Side-chain substitutions in a minibinder against a Deinococcus Nudix protein

The target is a Nudix hydrolase domain-containing protein from Deinococcus. Its site combines a helical surface, bearing a tryptophan among charged residues, with neighbouring loops.

Target sequence: MRNLLVWVVVQDEGGRVLLGRRDGSAYGHGLWGLPGGGVERGEGLPEAAAREVWEETGLSLDPAGLSLLGVRRYEVDGAQGTDFLFRTLAWEGEPQPLHKTSEVAWFAPDALPADALPWIAPLLDAHLRRGARLTEQLRDVREARVIA

Starting 80-residue minibinder: NLRIIGNQMKSTVRVYGELAEEFRRVLAELINGEGSGRTPAELIASLRVLAKKMAILAKKYPQAARKRARELRRELRARQ

The two are predicted to dock like this:
């Protein structure tokens, strides 16, 4: 099975990014991650990104205001997929831990908590800091091979 | 934007229902004493968190959340 996922960098004026502590899902329980998840049947990618941010944090954002930071392809531990990484600098509301999220907080993208999902820091370093458009993580999620 | 609001309303109905189902399961664990082995204090804390999340969603879309809450209350009474 190939997963199709979206992740969203919600970034404030200080350059910090919003993470949520995962709760109630089989993957990454108790670890910090980006807001995001699966794309539903008939759903566009920006709409899926906006929906996941809304469900998990209560922030309202316009899908048209999302920009694509990059695409991540991965194949690790028998799982494979394609992740679309979006960014928004604009939203309404204050983040609150809602669906499958126990906590929300802002972090500097180069100083994520030690209990963050291990693939997030290299993904942000490649796509957010260095401007990469496409990465692969085929063996080690701590390494993001830049393709473009 | 009516499309954004409509999508958020649909999502709120679904998420509210999932939270209420989890609330029901945690409440059953507290009452019956079977489940994951969590203490009563942990179960009560979980119920409070779930209720808070449902209240937040209800504040955002009160009509949709109110309708779903009525349906779930009827289901809970029927399982009594």
């Amino acid at each position: 099975m190939r997963n199709l996922l979206v992740w969203v960098v919600v970034q404030d004026e200080g350059g910090r990014v919003l993470l949520g502590r995962r709760d109630g899902s089989a993957y990454g329980h108790g670890l910090w991650g980006l807001p995001g998840g699966g794309v539903e049947r008939g759903e566009g990618l920006p709409e899926a990104a906006a929906r996941e941010v809304w469900e998990e944090t209560g922030l309202s954002l316009d899908p048209a205001g999302l920009s694509l930071l990059g695409v991540r392809r991965y194949e690790v531990d028998g799982a494979q997929g394609t992740d679309f990484l979006f960014r928004t600098l604009a939203w309404e509301g204050e983040p609150q831990p809602l669906h499958k999220t126990s906590e929300v907080a802002w972090f500097a993208p180069d100083a994520l908590p030690a209990d963050a999902l291990p693939w997030i820091a290299p993904l942000l370093d490649a796509h957010l800091r260095r401007g990469a458009r496409l990465t692969e993580q085929l063996r080690d999620v701590r390494e993001a091979r830049v393709i473009a | 934007n009516l499309r954004i609001i409509g999508n958020q309303m649909k999502s709120t109905v679904r998420v509210y229902g999932e939270l209420a189902e989890e609330f029901r399961r945690v409440l059953a664990e507290l009452i019956n004493g079977e489940g994951s082995g969590r203490t009563p204090a942990e179960l009560i804390a979980s119920l409070r968190v779930l209720a808070k999340k449902m209240a937040i969603l209800a504040k955002k879309y009160p009509q949709a959340a109110r309708k779903r809450a009525r349906e779930l209350r009827r289901e809970l009474r029927a399982r009594q």

All structures and binding outcomes here are computational estimates, and none has been measured.

On the starting binder's first helix, I4 rests against target D62 and P63, Q8 meets target W54 and S60, and S11, R14, V15 and E18 line up along target E55 and H99. On its second helix, K53 and I56 meet the loop around target L98, while K60 and Y61 lie against target W54. Each variant is compared with the parent, meaning the best design so far.

Once V15F is introduced, the predicted interaction between binder and target weakens sharply. In the parent, this first-helix valine fits against target E55 and H99. With phenylalanine, the binder cannot be placed reliably, so there are no new contacts to inspect. The ring is probably too large for the space that valine fills.

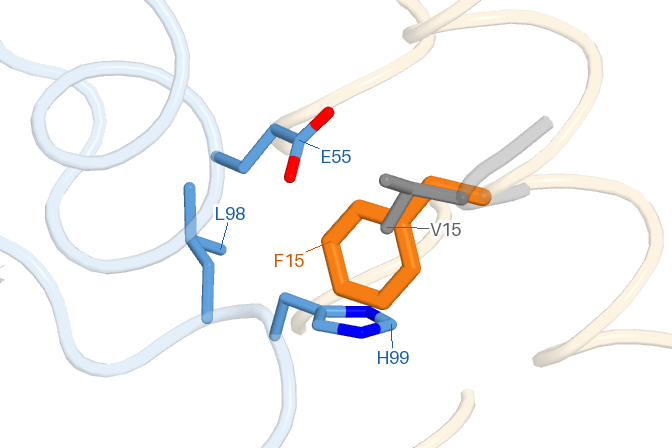
V15F is shown near target E55, L98 and H99, with the old side chain gray, the new one orange and target residues blue. In every panel, a dashed line is a polar contact in that particular model; the text counts only contacts that most of the models share.

If N7M goes ahead, the parent is expected to be outperformed as a binder. The first-helix asparagine has no lasting contact, whereas methionine lies against target R51. Arginine has a hydrocarbon stem beneath its charged tip, which plausibly offers a nonpolar partner some surface to cover. N7M is carried forward.

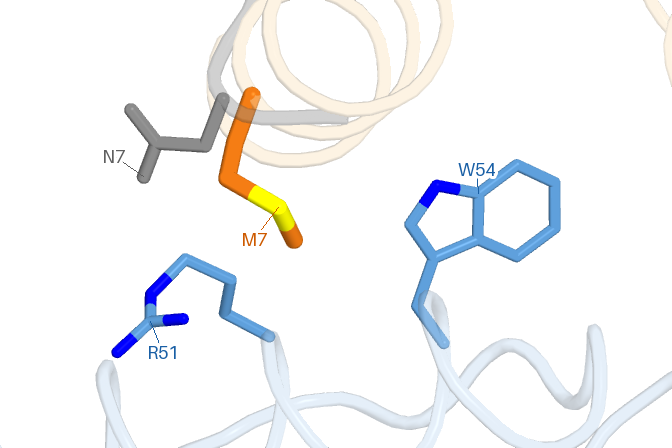
N7M is shown with target R51 and W54.

Predicted affinity following R24S+S46R, with the parent as reference, increases. Binder position 24, on the first helix, makes no stable contact before or after. On the second helix, R46 forms a salt bridge with target D23 where serine had no partner, although the parent's hydrogen bond from binder T12 to target W54 is lost. The new charge pair is a plausible explanation, but neither substitution is tested alone. Both are carried forward.

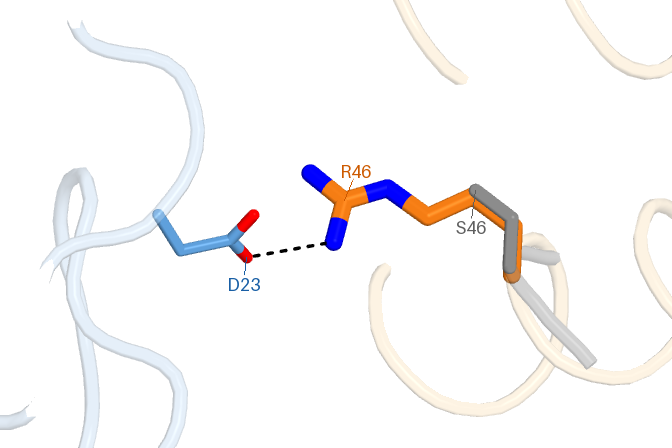
S46R is shown with target D23.

What the A64L variant does to modelled binding is improve it. The second-helix alanine has no regular contact, while the longer leucine reaches target W54, whose broad ring suits a nonpolar neighbour. Binder T12 regains its hydrogen bond to that tryptophan, binder Y61 leaves it, and binder K67 gains a salt bridge with target E92. The benefit may therefore include a resettling of the interface. A64L joins the parent.

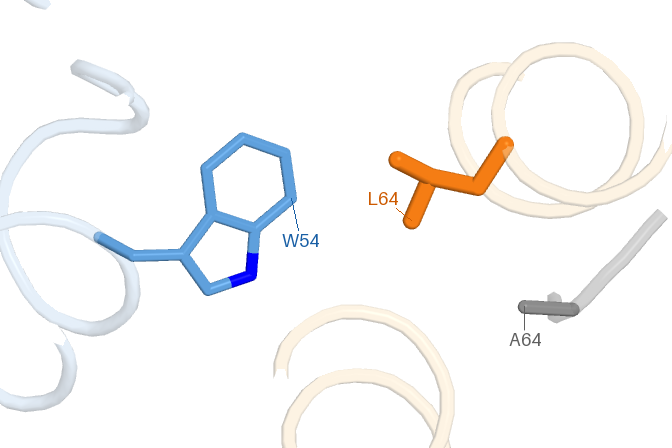
A64L is shown with target W54, with the old binder laid onto the new pose.

Once K60L is introduced, the computed interaction becomes far weaker. The parent's second-helix lysine lies along target W54, and the leucine variant yields no trustworthy bound arrangement. Lysine offers an aromatic ring both a flexible stem and a positive charge, and a shorter, branched leucine may replace neither. Binder K60 stays.

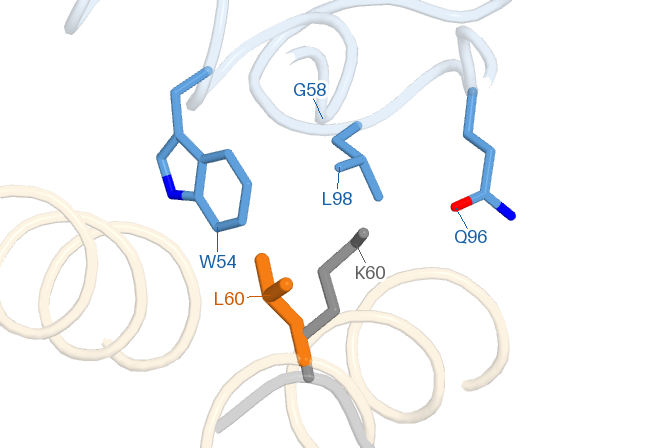
K60L is shown with target W54, G58, Q96 and L98, with the variant laid onto the earlier design's pose.

If R14A goes ahead, the parent is predicted to remain the better binder. This first-helix arginine forms a salt bridge with target E55 but also sits near the like charge of target R51. Alanine removes both interactions, and the result suggests that the attraction outweighs the repulsion.

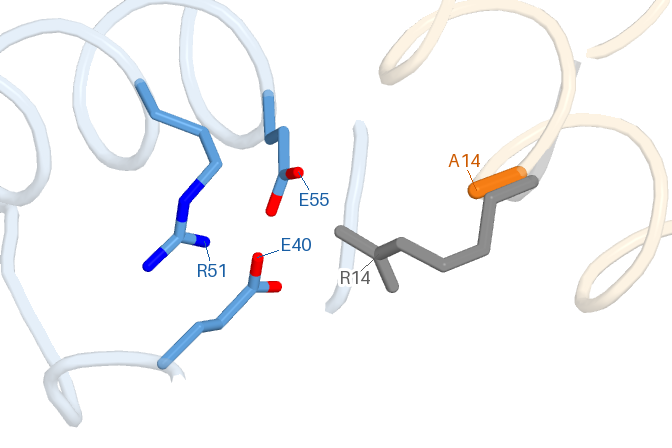
R14A is shown with target E40, R51 and E55.

Modelled affinity following E18L is about the same as the parent's. The first-helix glutamate hydrogen-bonds to target H99, which leucine only grazes. That bond seems to contribute little, perhaps because water can satisfy the same groups. The parent keeps E18.

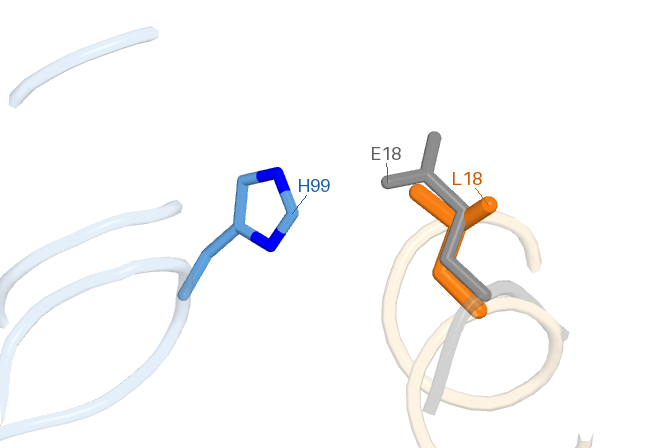
E18L is shown with target H99.

What K67R does to predicted binding is essentially nothing. At this second-helix position, lysine and arginine both form a salt bridge with target E92, so either positive group appears to serve. The parent is unchanged.

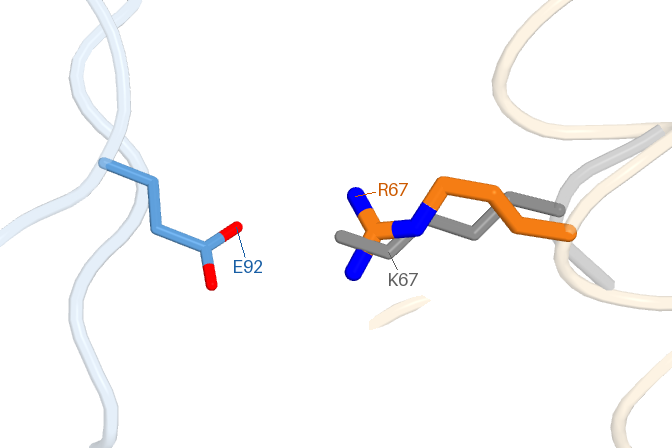
K67R is shown with target E92.

Once I56M is introduced, the modelled interaction weakens. Both side chains reach from the second helix to target Q96 and L98, so the contacts alone do not explain the loss. Possibly the stiffer, branched isoleucine fits better or gives up less freedom on binding. It is retained.

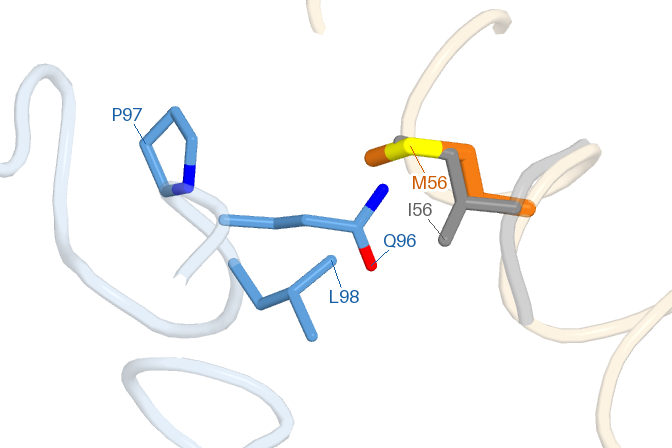
I56M is shown with target Q96, P97 and L98.

If M7V goes ahead, the parent is expected to be roughly matched. Valine rests against target R51 just as methionine does, which suggests that this first-helix position benefits from nonpolar contact without needing a long side chain. Methionine stays in the parent.

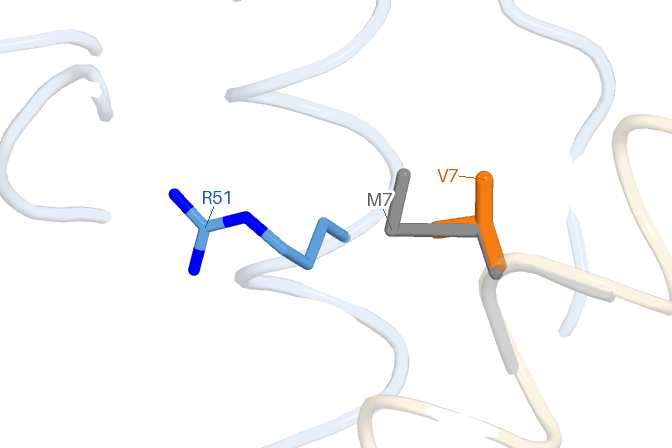
M7V is shown with target R51.

Computed affinity following T12K+L64Y decreases greatly. In the parent, first-helix T12 hydrogen-bonds to target W54 and second-helix L64 leans on the same residue. The variant has no dependable placement on the target. Two larger side chains may crowd the tryptophan, but either substitution, or both, could be responsible. Neither is kept.

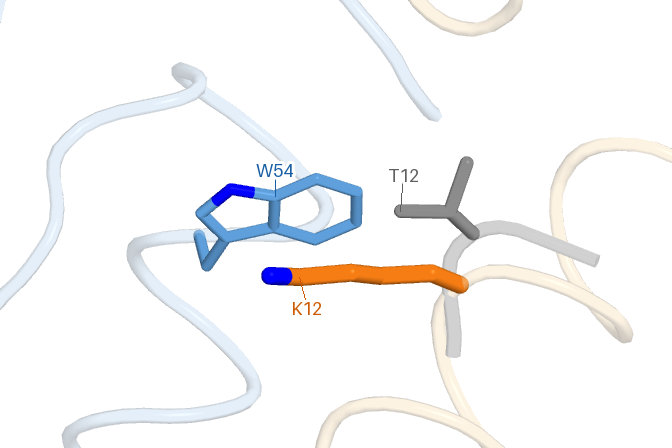
T12K is shown with target W54.

What the L57Y variant does to predicted binding is reduce it. The second-helix leucine only brushes target L98, whereas tyrosine settles against it and hydrogen-bonds to the backbone of target E55. Binder E18 also gains packing against target H99, but binder T12 loses its hydrogen bond to target W54. Accommodating the ring may disturb the fit by more than the added contacts repay.

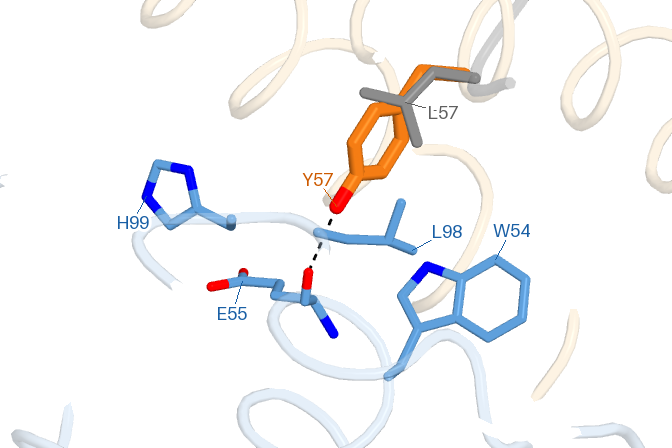
L57Y is shown with target W54, E55, L98 and H99.

Once K53R is introduced, the interaction is predicted to weaken. In the current parent, this second-helix lysine forms a salt bridge with target D23, lies against target L98 and hydrogen-bonds to the backbone of target L98 and T101. Arginine preserves all of this except the bond to the L98 backbone. Its broad, flat tip probably suits this loop less well than lysine's compact one.

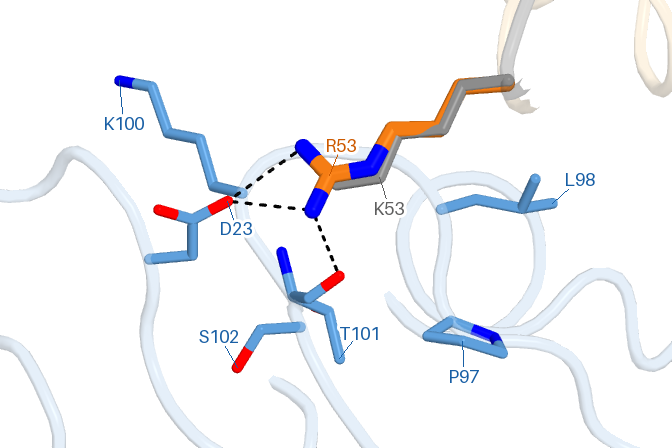
K53R is shown with target D23, P97, L98, K100, T101 and S102.

If E18K goes ahead, the variant is expected to bind about as well as the parent. Lysine trades the hydrogen bond to target H99 for packing against it, and binder R14 gains a salt bridge with target E40. Together with E18L, this charge reversal suggests a tolerant position on the first helix. The parent again keeps glutamate.

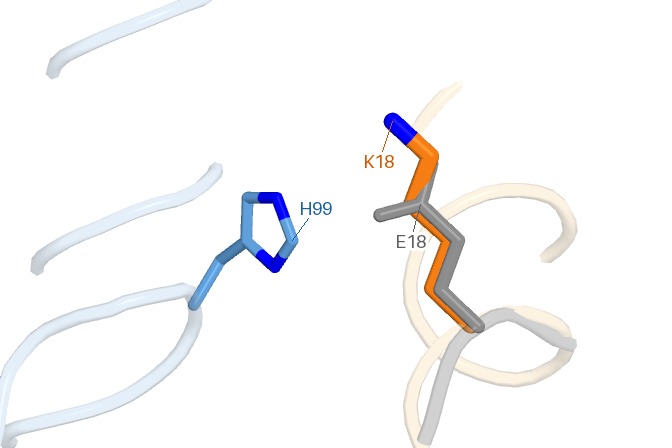
E18K is shown with target H99.

Predicted affinity following Q8W, relative to the parent, decreases. The first-helix glutamine lies against target W54 and hydrogen-bonds to target S60. Tryptophan touches both, as well as target L61, but lacks the hydrogen bond, and binder I4 loses contact with target D62. The bulky ring may displace this end of the helix.

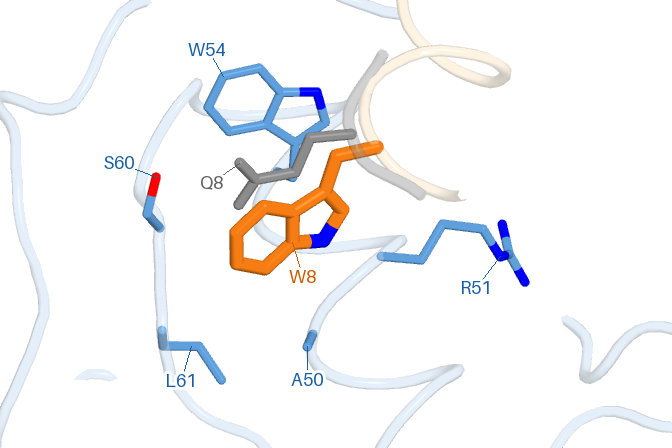
Q8W is shown with target A50, R51, W54, S60 and L61.

What Q8K+R25A does to computed binding is reduce it. Lysine keeps glutamine's contacts with target W54 and S60, and binder position 25, further along the first helix, has no persistent contact in either form. Binder I4 again loses target D62. That echo of Q8W hints at a shift caused by position 8, but an effect of R25A cannot be excluded. Neither substitution is kept.

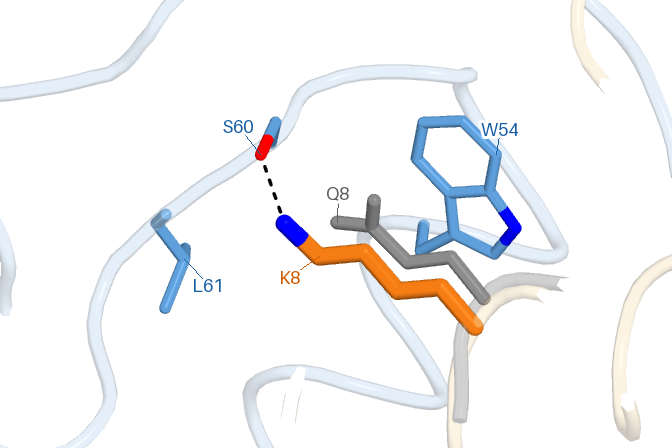
Q8K is shown with target W54, S60 and L61.

The best design overall carries N7M+R24S+S46R+A64L. It is predicted to bind far better than the starting design, and its interface is modelled with confidence.

Final sequence: NLRIIGMQMKSTVRVYGELAEEFSRVLAELINGEGSGRTPAELIARLRVLAKKMAILAKKYPQLARKRARELRRELRARQ

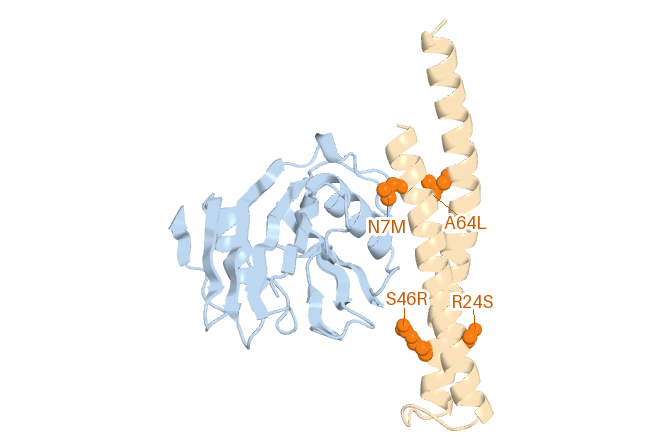
The whole final complex is shown with the target pale blue, the binder pale orange and the side chains that differ from the start as orange spheres.

The predictions favour a binder that surrounds target W54 with closely fitted side chains: glutamine at 8, threonine at 12, lysine at 60 and leucine at 64. They also favour a small nonpolar residue, valine, at binder position 15 against target E55 and H99, isoleucine at 56 against target Q96 and L98, and methionine or valine at 7 against target R51.

Positive side chains are favoured opposite the target's acidic residues. Binder R14 pairs with target E55, and either lysine or arginine at binder position 67 pairs with target E92. Target D23 is met by binder K53, which also holds the nearby loop backbone, and by binder R46, whose benefit is seen only together with R24S. Binder position 18 accepts acidic, basic or nonpolar side chains.

The largest predicted losses come from V15F, K60L and the combination T12K+L64Y. The predictions also argue against large rings at binder positions 8 and 57, the pair Q8K+R25A, removing the side chain of binder R14, and even the conservative swaps K53R and I56M. At this site, they appear to reward the fit of a side chain more than its size or the number of residues it touches.